The surface that this nanobody covered on the bacterial toxin HigB-1 ran from a strand near the start of the toxin's chain across neighbouring helices and loops. Every structure and every effect on binding described here was computed by a model, and none was measured.

The target's sequence was: MRFVIVSKKSLALYTELKGAERYPPGIVDAFFDAIAMIDAIQDDKELLAFRGYHFEKLKGKLKAFHSLRLNKQYRLLVKLLEDGEGKYFEIADIDDYH

The starting nanobody was: DVQLVESGGGLVQAGGSLRLSCAASGFTFSDYLMYWGRQAPGKGREWVSGINAAGDNTAYASSVKGRFTISRDNAKNTLYLQMNNLKPEDTALYYCVKVEFYLSGGGILVGPKYYWGQGTQVTVSS

Backbone model:
């Protein structure tokens, strides 16, 4: 599916690999794998088949977001949005949810 | 025309080493982030490692971190992957990848375009 990266930190990580050393082992590869999965799918419901991501809409202060879990401590925050061409993901921050 | 030509693959025993090279032409190599990707038999493509245009930021998949080293020589338009302590699960077709970002107004990334090489086969025997 189409996506846009709106977080300056996530954009710098994705485009320049900047800040990669700040994360524990496996978080950067999980981030790239999650974005590659978003790029490869045709519909957001396909993420539900990949149970390791725990793709879900959040509640409370973050109710505008969905998340994909990267591990026990980190998740990727996204918004599922729609325009005249259909649905797309807005990719925000890697969030420490523990 | 973007051209990416990988070399240095082959058959190696577990615990061995290989160095992959990717000769780039048809674009200003030093302006672009580069990846190594791989595809094992019967599996989808997997991101392995990345290096930024300047060569001063690198990142690795957890399955290869500490064993593989990505580097580039911008003067020679060449991308490298040093693979040490190879394992049978590293058996795959390895691809050099040029990543071309599109930035919308306001500097927001909109889905990059990938240019893939033909790949070089790495086979690790037990």
């Amino acid at each position: 599916m189409r996506f846009v990266i709106v977080s300056k930190k996530s954009l710098a990580l994705y485009t320049e690999l900047k800040g990669a050393e700040r994360y524990p082992p496996g978080i950067v590869d999980a981030f790239f794998d999650a974005i590659a999965m978003i790029d490869a799918i045709q519909d957001d419901k396909e993420l539900l088949a990949f149970r390791g991501y725990h793709f879900e809409k959040l509640k409370g202060k973050l109710k505008a977001f969905h998340s994909l879990r990267l591990n026990k401590q980190y998740r990727l925050l996204v918004k599922l949005l729609e325009d005249g061409e259909g649905k797309y993901f807005e990719i925000a921050d890697i969030d420490d949810y523990h | 025309d973007v051209q990416l030509v990988e070399s240095g693959g082959g058959l190696v025993q577990a615990g061995g080493s290989l160095r992959l090279s990717c000769a780039a032409s048809g674009f200003t190599f030093s302006d672009y982030l580069m990846y190594w990707g791989r595809q094992a038999p019967g599996k989808g493509r997997e991101w392995v490692s990345g290096i930024n245009a300047a060569g001063d930021n690198t990142a690795y998949a957890s399955s290869v971190k500490g064993r593989f080293t990505i580097s580039r020589d911008n003067a020679k338009n060449t991308l490298y992957l040093q693979m040490n302590n190879l394992k049978p699960e590293d058996t795959a077709l390895y691809y050099c990848v040029k990543v071309e970002f599109y930035l919308s107004g306001g500097g927001i990334l909109v889905g990059p375009k990938y240019y893939w090489g033909q790949g070089t086969q790495v086979t690790v025997s037990s």

Numbering runs sequentially along each chain, with no antibody scheme. At the outset, the binder's CDR3 lay along the target's strand, making backbone hydrogen bonds to F3 and I5, and reached the helix carrying L11, Y14 and T15. CDR1 and CDR2 met target T15, E16 and L17, while the framework rested on target D29 and F32. Each step mutated the best design so far, the incumbent.

We begin with L33V+A59K. Binder L33, in CDR1, had touched target T15 and L17, and A59, in CDR2, had also touched L17. The variant was predicted to bind less readily, and the model could not place it with confidence. Valine shortens a greasy contact and lysine brings a charge beside a leucine, so either could have been responsible.

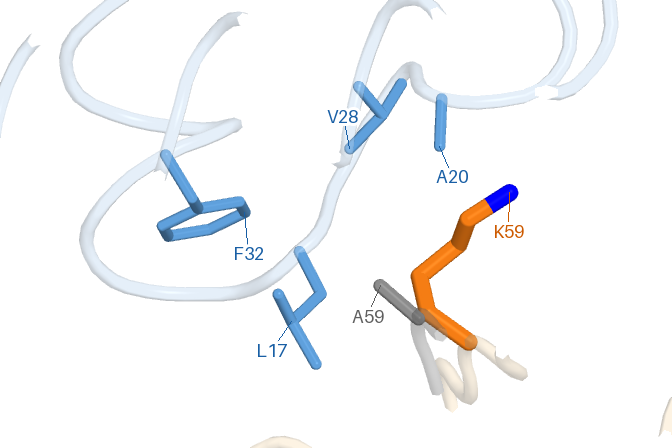
A59K is shown near target L17, A20, V28 and F32, with the old side chain gray, the new one orange and the target's residues blue. Here and below, any dashes link polar atoms that lie close in one sampled model; a bond that most other predictions lack is treated as absent in the text.

L33N+G50F changed the same leucine along with CDR2's G50, which only grazed target L17. Predicted binding went down, again with no reliable pose. Asparagine may have been too polar, or phenylalanine too large for a glycine's space.

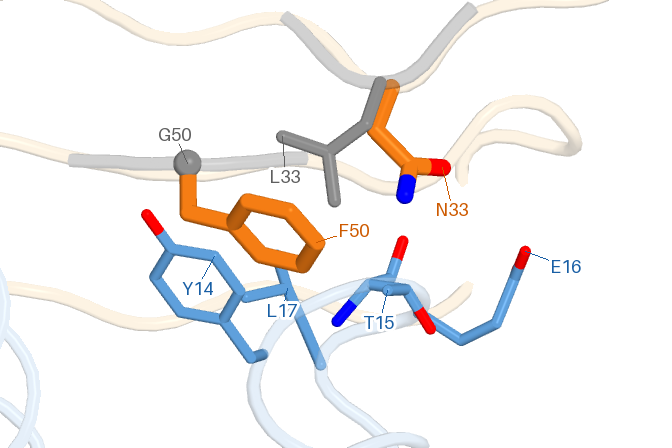
L33N+G50F is shown laid onto the earlier design's pose, near target Y14, T15, E16 and L17.

G50E then changed that glycine by itself, at the margin of target L17. If tested, it should come out behind the incumbent. Its position on the target was uncertain, but a carboxylate would plausibly be costly to bury beside a leucine.

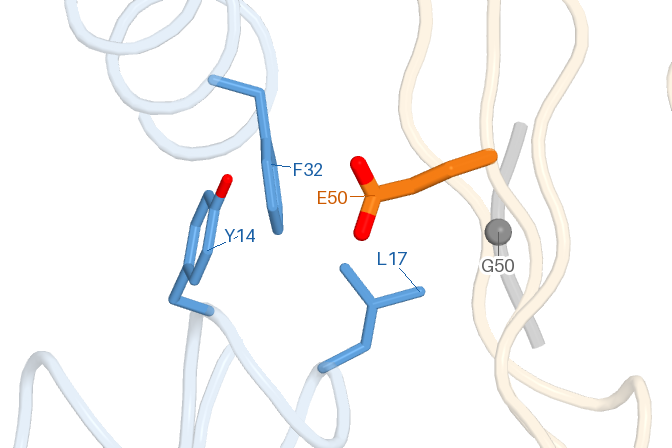
G50E is shown with target Y14, L17 and F32.

In N52Y+F101L, the CDR2 asparagine had rested against target E16, and the CDR3 phenylalanine against Y14 and T15. The model expected weaker binding and settled on no clear pose. One site gained a ring as the other lost one, and their effects could not be separated.

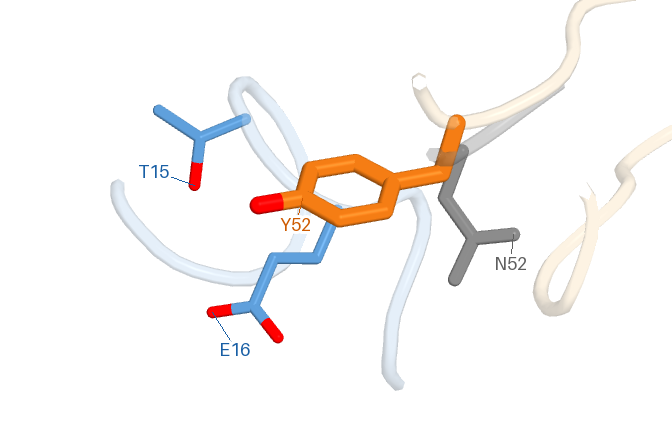
N52Y is shown beside target T15 and E16.

L33W returned to the leucine lying on target T15 and L17, this time alone. The computed direction was downward. No dependable pose emerged, though the simplest reading was that tryptophan was too bulky for the space leucine filled.

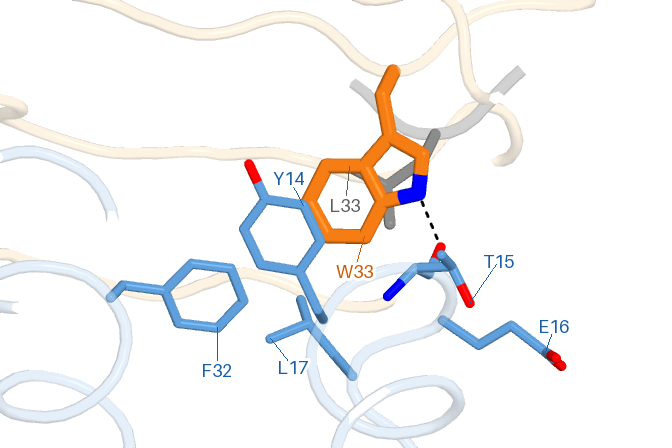
L33W is shown among target Y14, T15, E16, L17 and F32.

F101A+L109I altered CDR3. Binder F101 had covered target Y14 and T15, while L109 had bonded to I5 through its backbone and nestled among I5, L11 and Y14. The pair was predicted to trail the incumbent, with its placement unresolved. Losing the ring or moving the leucine's branch nearer the backbone could each have loosened the fit.

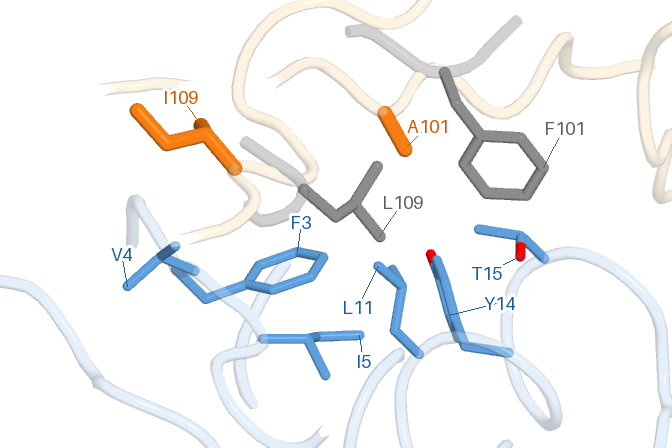
F101A+L109I is shown with target F3, V4, I5, L11, Y14 and T15.

I108V trimmed the CDR3 residue that leaned on V4 in the target's strand. The binder was now expected to bind less readily. There was no trustworthy pose to inspect, but valine may have fallen short of the strand.

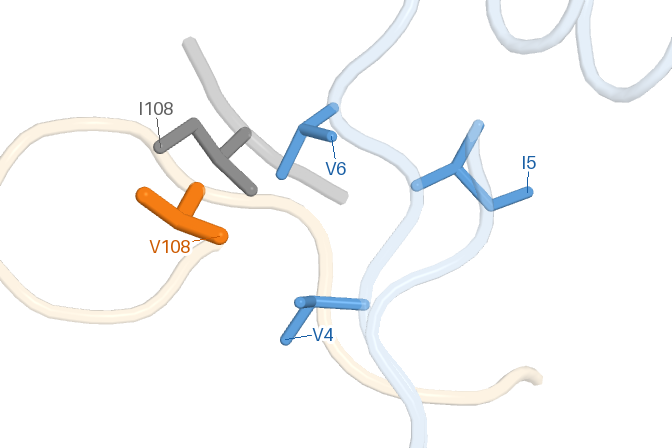
I108V is shown beside target V4, I5 and V6.

N52K put a positive charge where the binder's asparagine had touched target E16. Predicted binding fell, and the model found no convincing arrangement. Lysine near glutamate can look attractive, but a salt bridge needs suitable geometry, and nothing showed that one had formed.

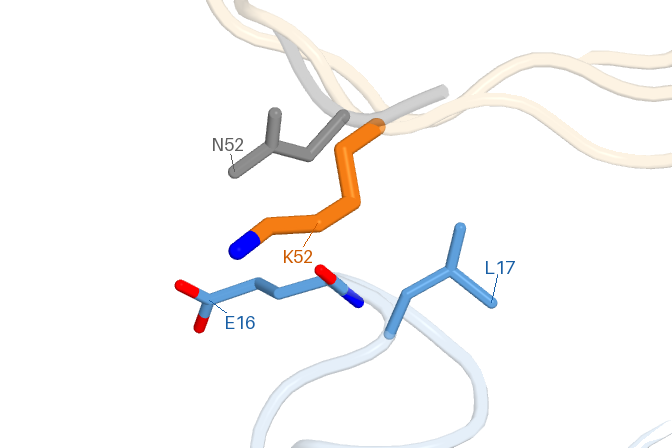
N52K is shown near target E16 and L17.

V99I lengthened a CDR3 valine that had made no consistent contact with the target. If tested, it should come out ahead, and it became the incumbent. I99 now reached target Y14, while binder F101 and P112 lost their contacts with that tyrosine. Binder L33 also picked up E16, and L103 picked up L11. The added carbon probably filled a gap against Y14 and let its neighbours resettle.

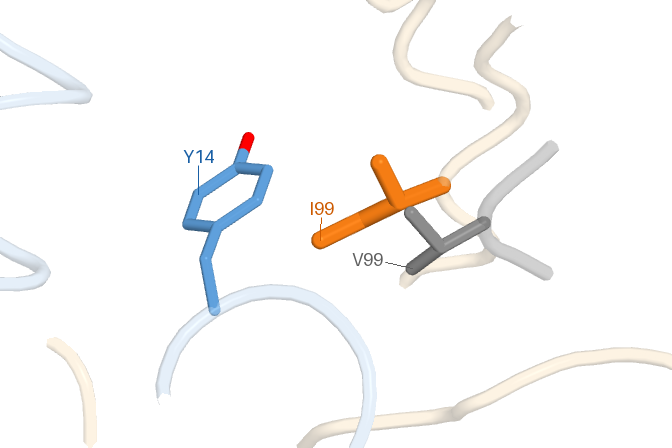
V99I is shown with target Y14.

On that background came N57R+I108V. Binder N57, in CDR2, had hydrogen bonded to the backbone of target E16, and I108 by then touched both V4 and V6. Computed binding dropped sharply, leaving no credible pose. The valine had been unfavorable before, but this step alone could not apportion the loss.

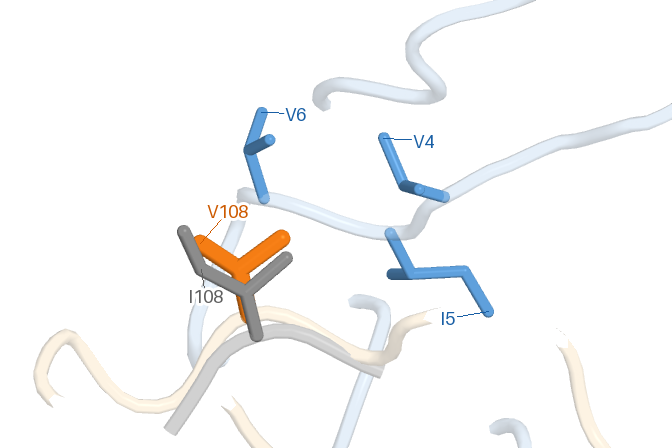
I108V is shown against target V4, I5 and V6.

I99A cut back the isoleucine that had just reached target Y14. The prediction put it behind the incumbent. Alanine held no lasting contact with the target, which supported the idea that reach mattered here.

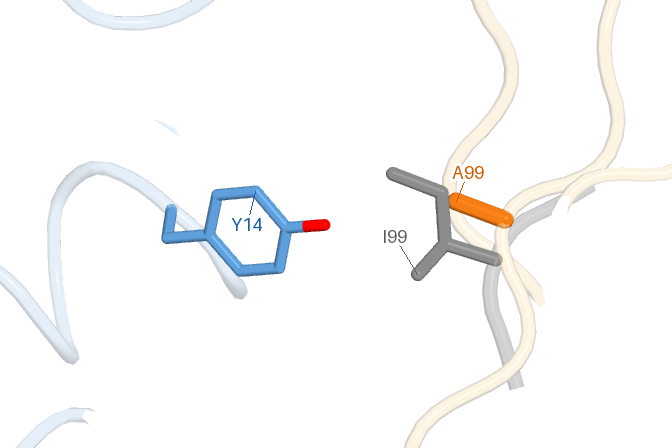
I99A is shown with target Y14.

N57R was next tried alone, replacing the asparagine bonded to target E16's backbone. The binder was predicted to bind far less readily, and could not be positioned reliably. This mutation was therefore enough for a large loss without I108V. Arginine can donate hydrogen bonds, but its length probably made it a poor substitute for a short amide at close range.

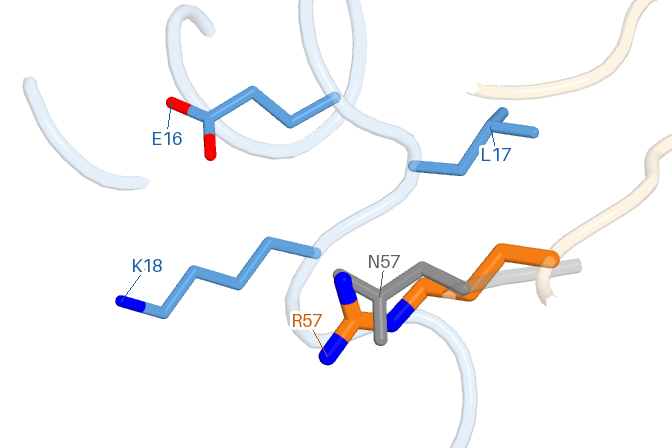
N57R is shown near target E16, L17 and K18.

I99W put a large ring system in place of the isoleucine on target Y14. The modelled direction was steeply downward, with no well-defined pose. Taken with the other variants, this suggested a small space that alanine and valine underfilled, isoleucine suited and tryptophan overcrowded.

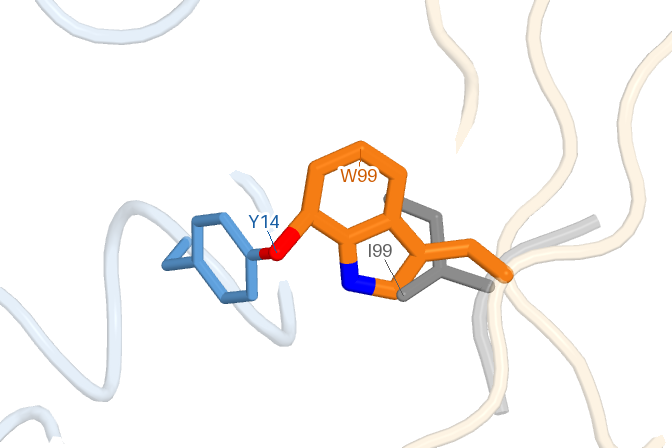
I99W is shown with target Y14.

I108L kept the size but moved the branch of the residue lying on target V4 and V6. If tested, it should finish behind the incumbent. Leucine held V6 but let go of V4. Binder F101 regained Y14, but I99 lost it, L103 lost L11, and W47 lost a backbone hydrogen bond to target D33. Since valine had also fallen short, both length and branching seemed to count.

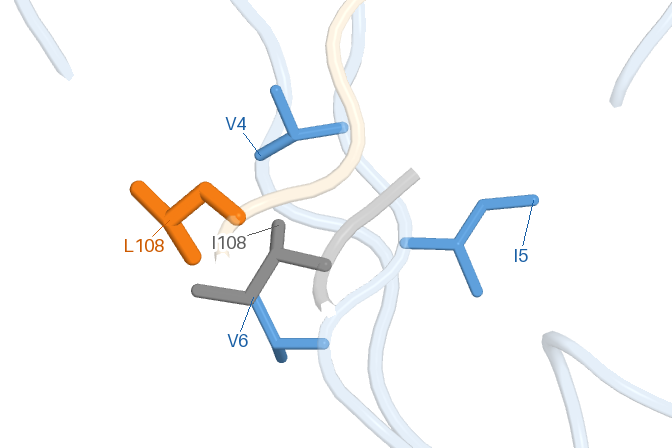
I108L is shown beside target V4, I5 and V6.

L109F enlarged the leucine that sat among target I5, L11 and Y14 and shared a backbone hydrogen bond with I5. Binding was predicted to weaken. Phenylalanine kept those neighbours and added F3 and T15, but its backbone bond switched from I5 to F3, and binder I108 lost V6. The ring apparently touched more of the target at the price of shifting the loop along the strand.

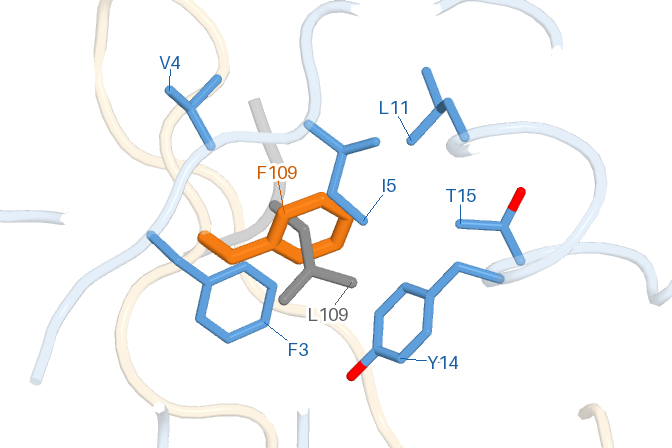
L109F is shown with target F3, V4, I5, L11, Y14 and T15, the old binder laid onto the new pose.

P112A replaced the CDR3 proline resting on target F3. Predicted binding rose by a large margin, and this became the incumbent. Alanine still touched F3, binder L109 now did too, and F101 recovered Y14, although L103 lost L11. Those modest changes hardly explained so large a gain. Perhaps removing proline's backbone constraint let the loop sit more comfortably.

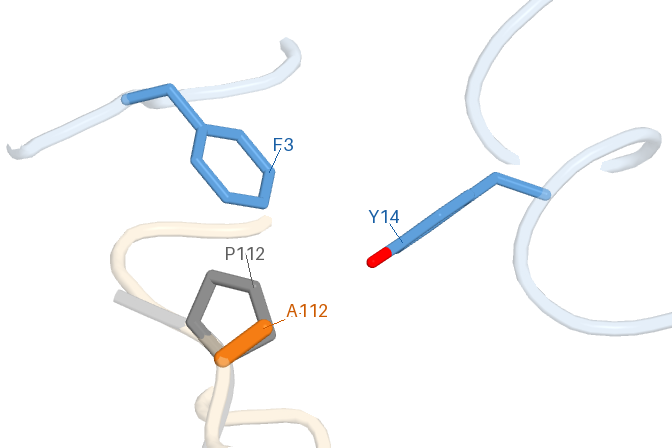
P112A is shown with target F3 and Y14.

F101Y+L103F changed the CDR3 ring on target Y14 and T15, along with a leucine that only brushed L11. The variant was expected to come out ahead of the incumbent, and it took over. Y101 kept the old contacts and added a hydrogen bond to Y14's backbone, while F103 settled against L11. Target V28 also traded binder W47 for A59. Both the added hydroxyl and the larger hydrophobic side chain looked helpful, but neither was tried alone.

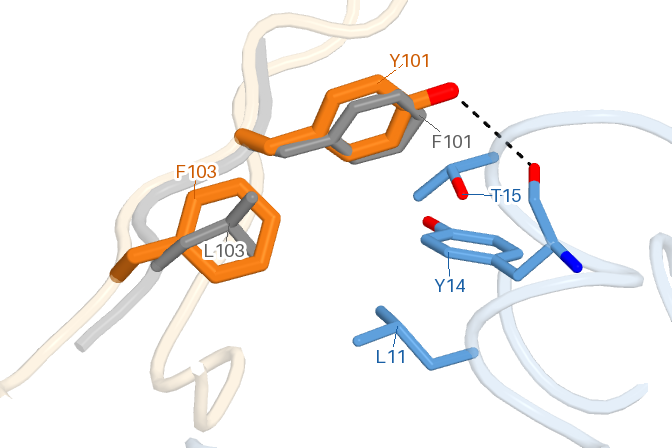
F101Y+L103F is shown with target L11, Y14 and T15.

That was the best design overall, carrying V99I+F101Y+L103F+P112A. It was predicted to bind far better than the start, and its interface was modelled with confidence.

Its sequence was: DVQLVESGGGLVQAGGSLRLSCAASGFTFSDYLMYWGRQAPGKGREWVSGINAAGDNTAYASSVKGRFTISRDNAKNTLYLQMNNLKPEDTALYYCVKIEYYFSGGGILVGAKYYWGQGTQVTVSS

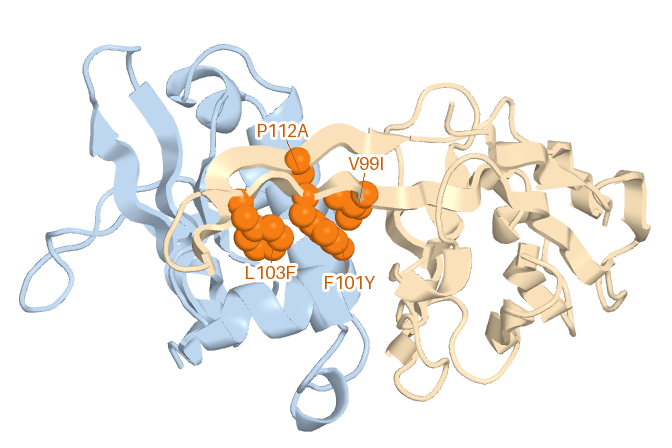
The whole final complex is shown with the target pale blue, the binder pale orange and the side chains that differ from the start as orange spheres.

So what did this target want? The predictions favored a closely fitted, mostly hydrophobic CDR3 around target F3, I5, L11 and Y14. That meant isoleucine at binder position 99, leucine at 109 with its backbone bonded to I5, and alanine rather than proline at 112. Tyrosine at 101 and phenylalanine at 103 were favored as a pair. Isoleucine was preferred at 108, although it made no steady contact in the final model.

Around target T15, E16 and L17, the predictions favored keeping the binder's L33, the tiny G50, and the short, neutral N52 and N57. Binder W47 on target L17, D29 and F32, and Y114 hydrogen bonded to Y14, also supported the modelled interface, though neither was varied. The things to avoid were charged replacements at 50, 52 and 57, tryptophan at 33 or 99, and extra bulk at 109 that could pull the loop out of line with the target's strand.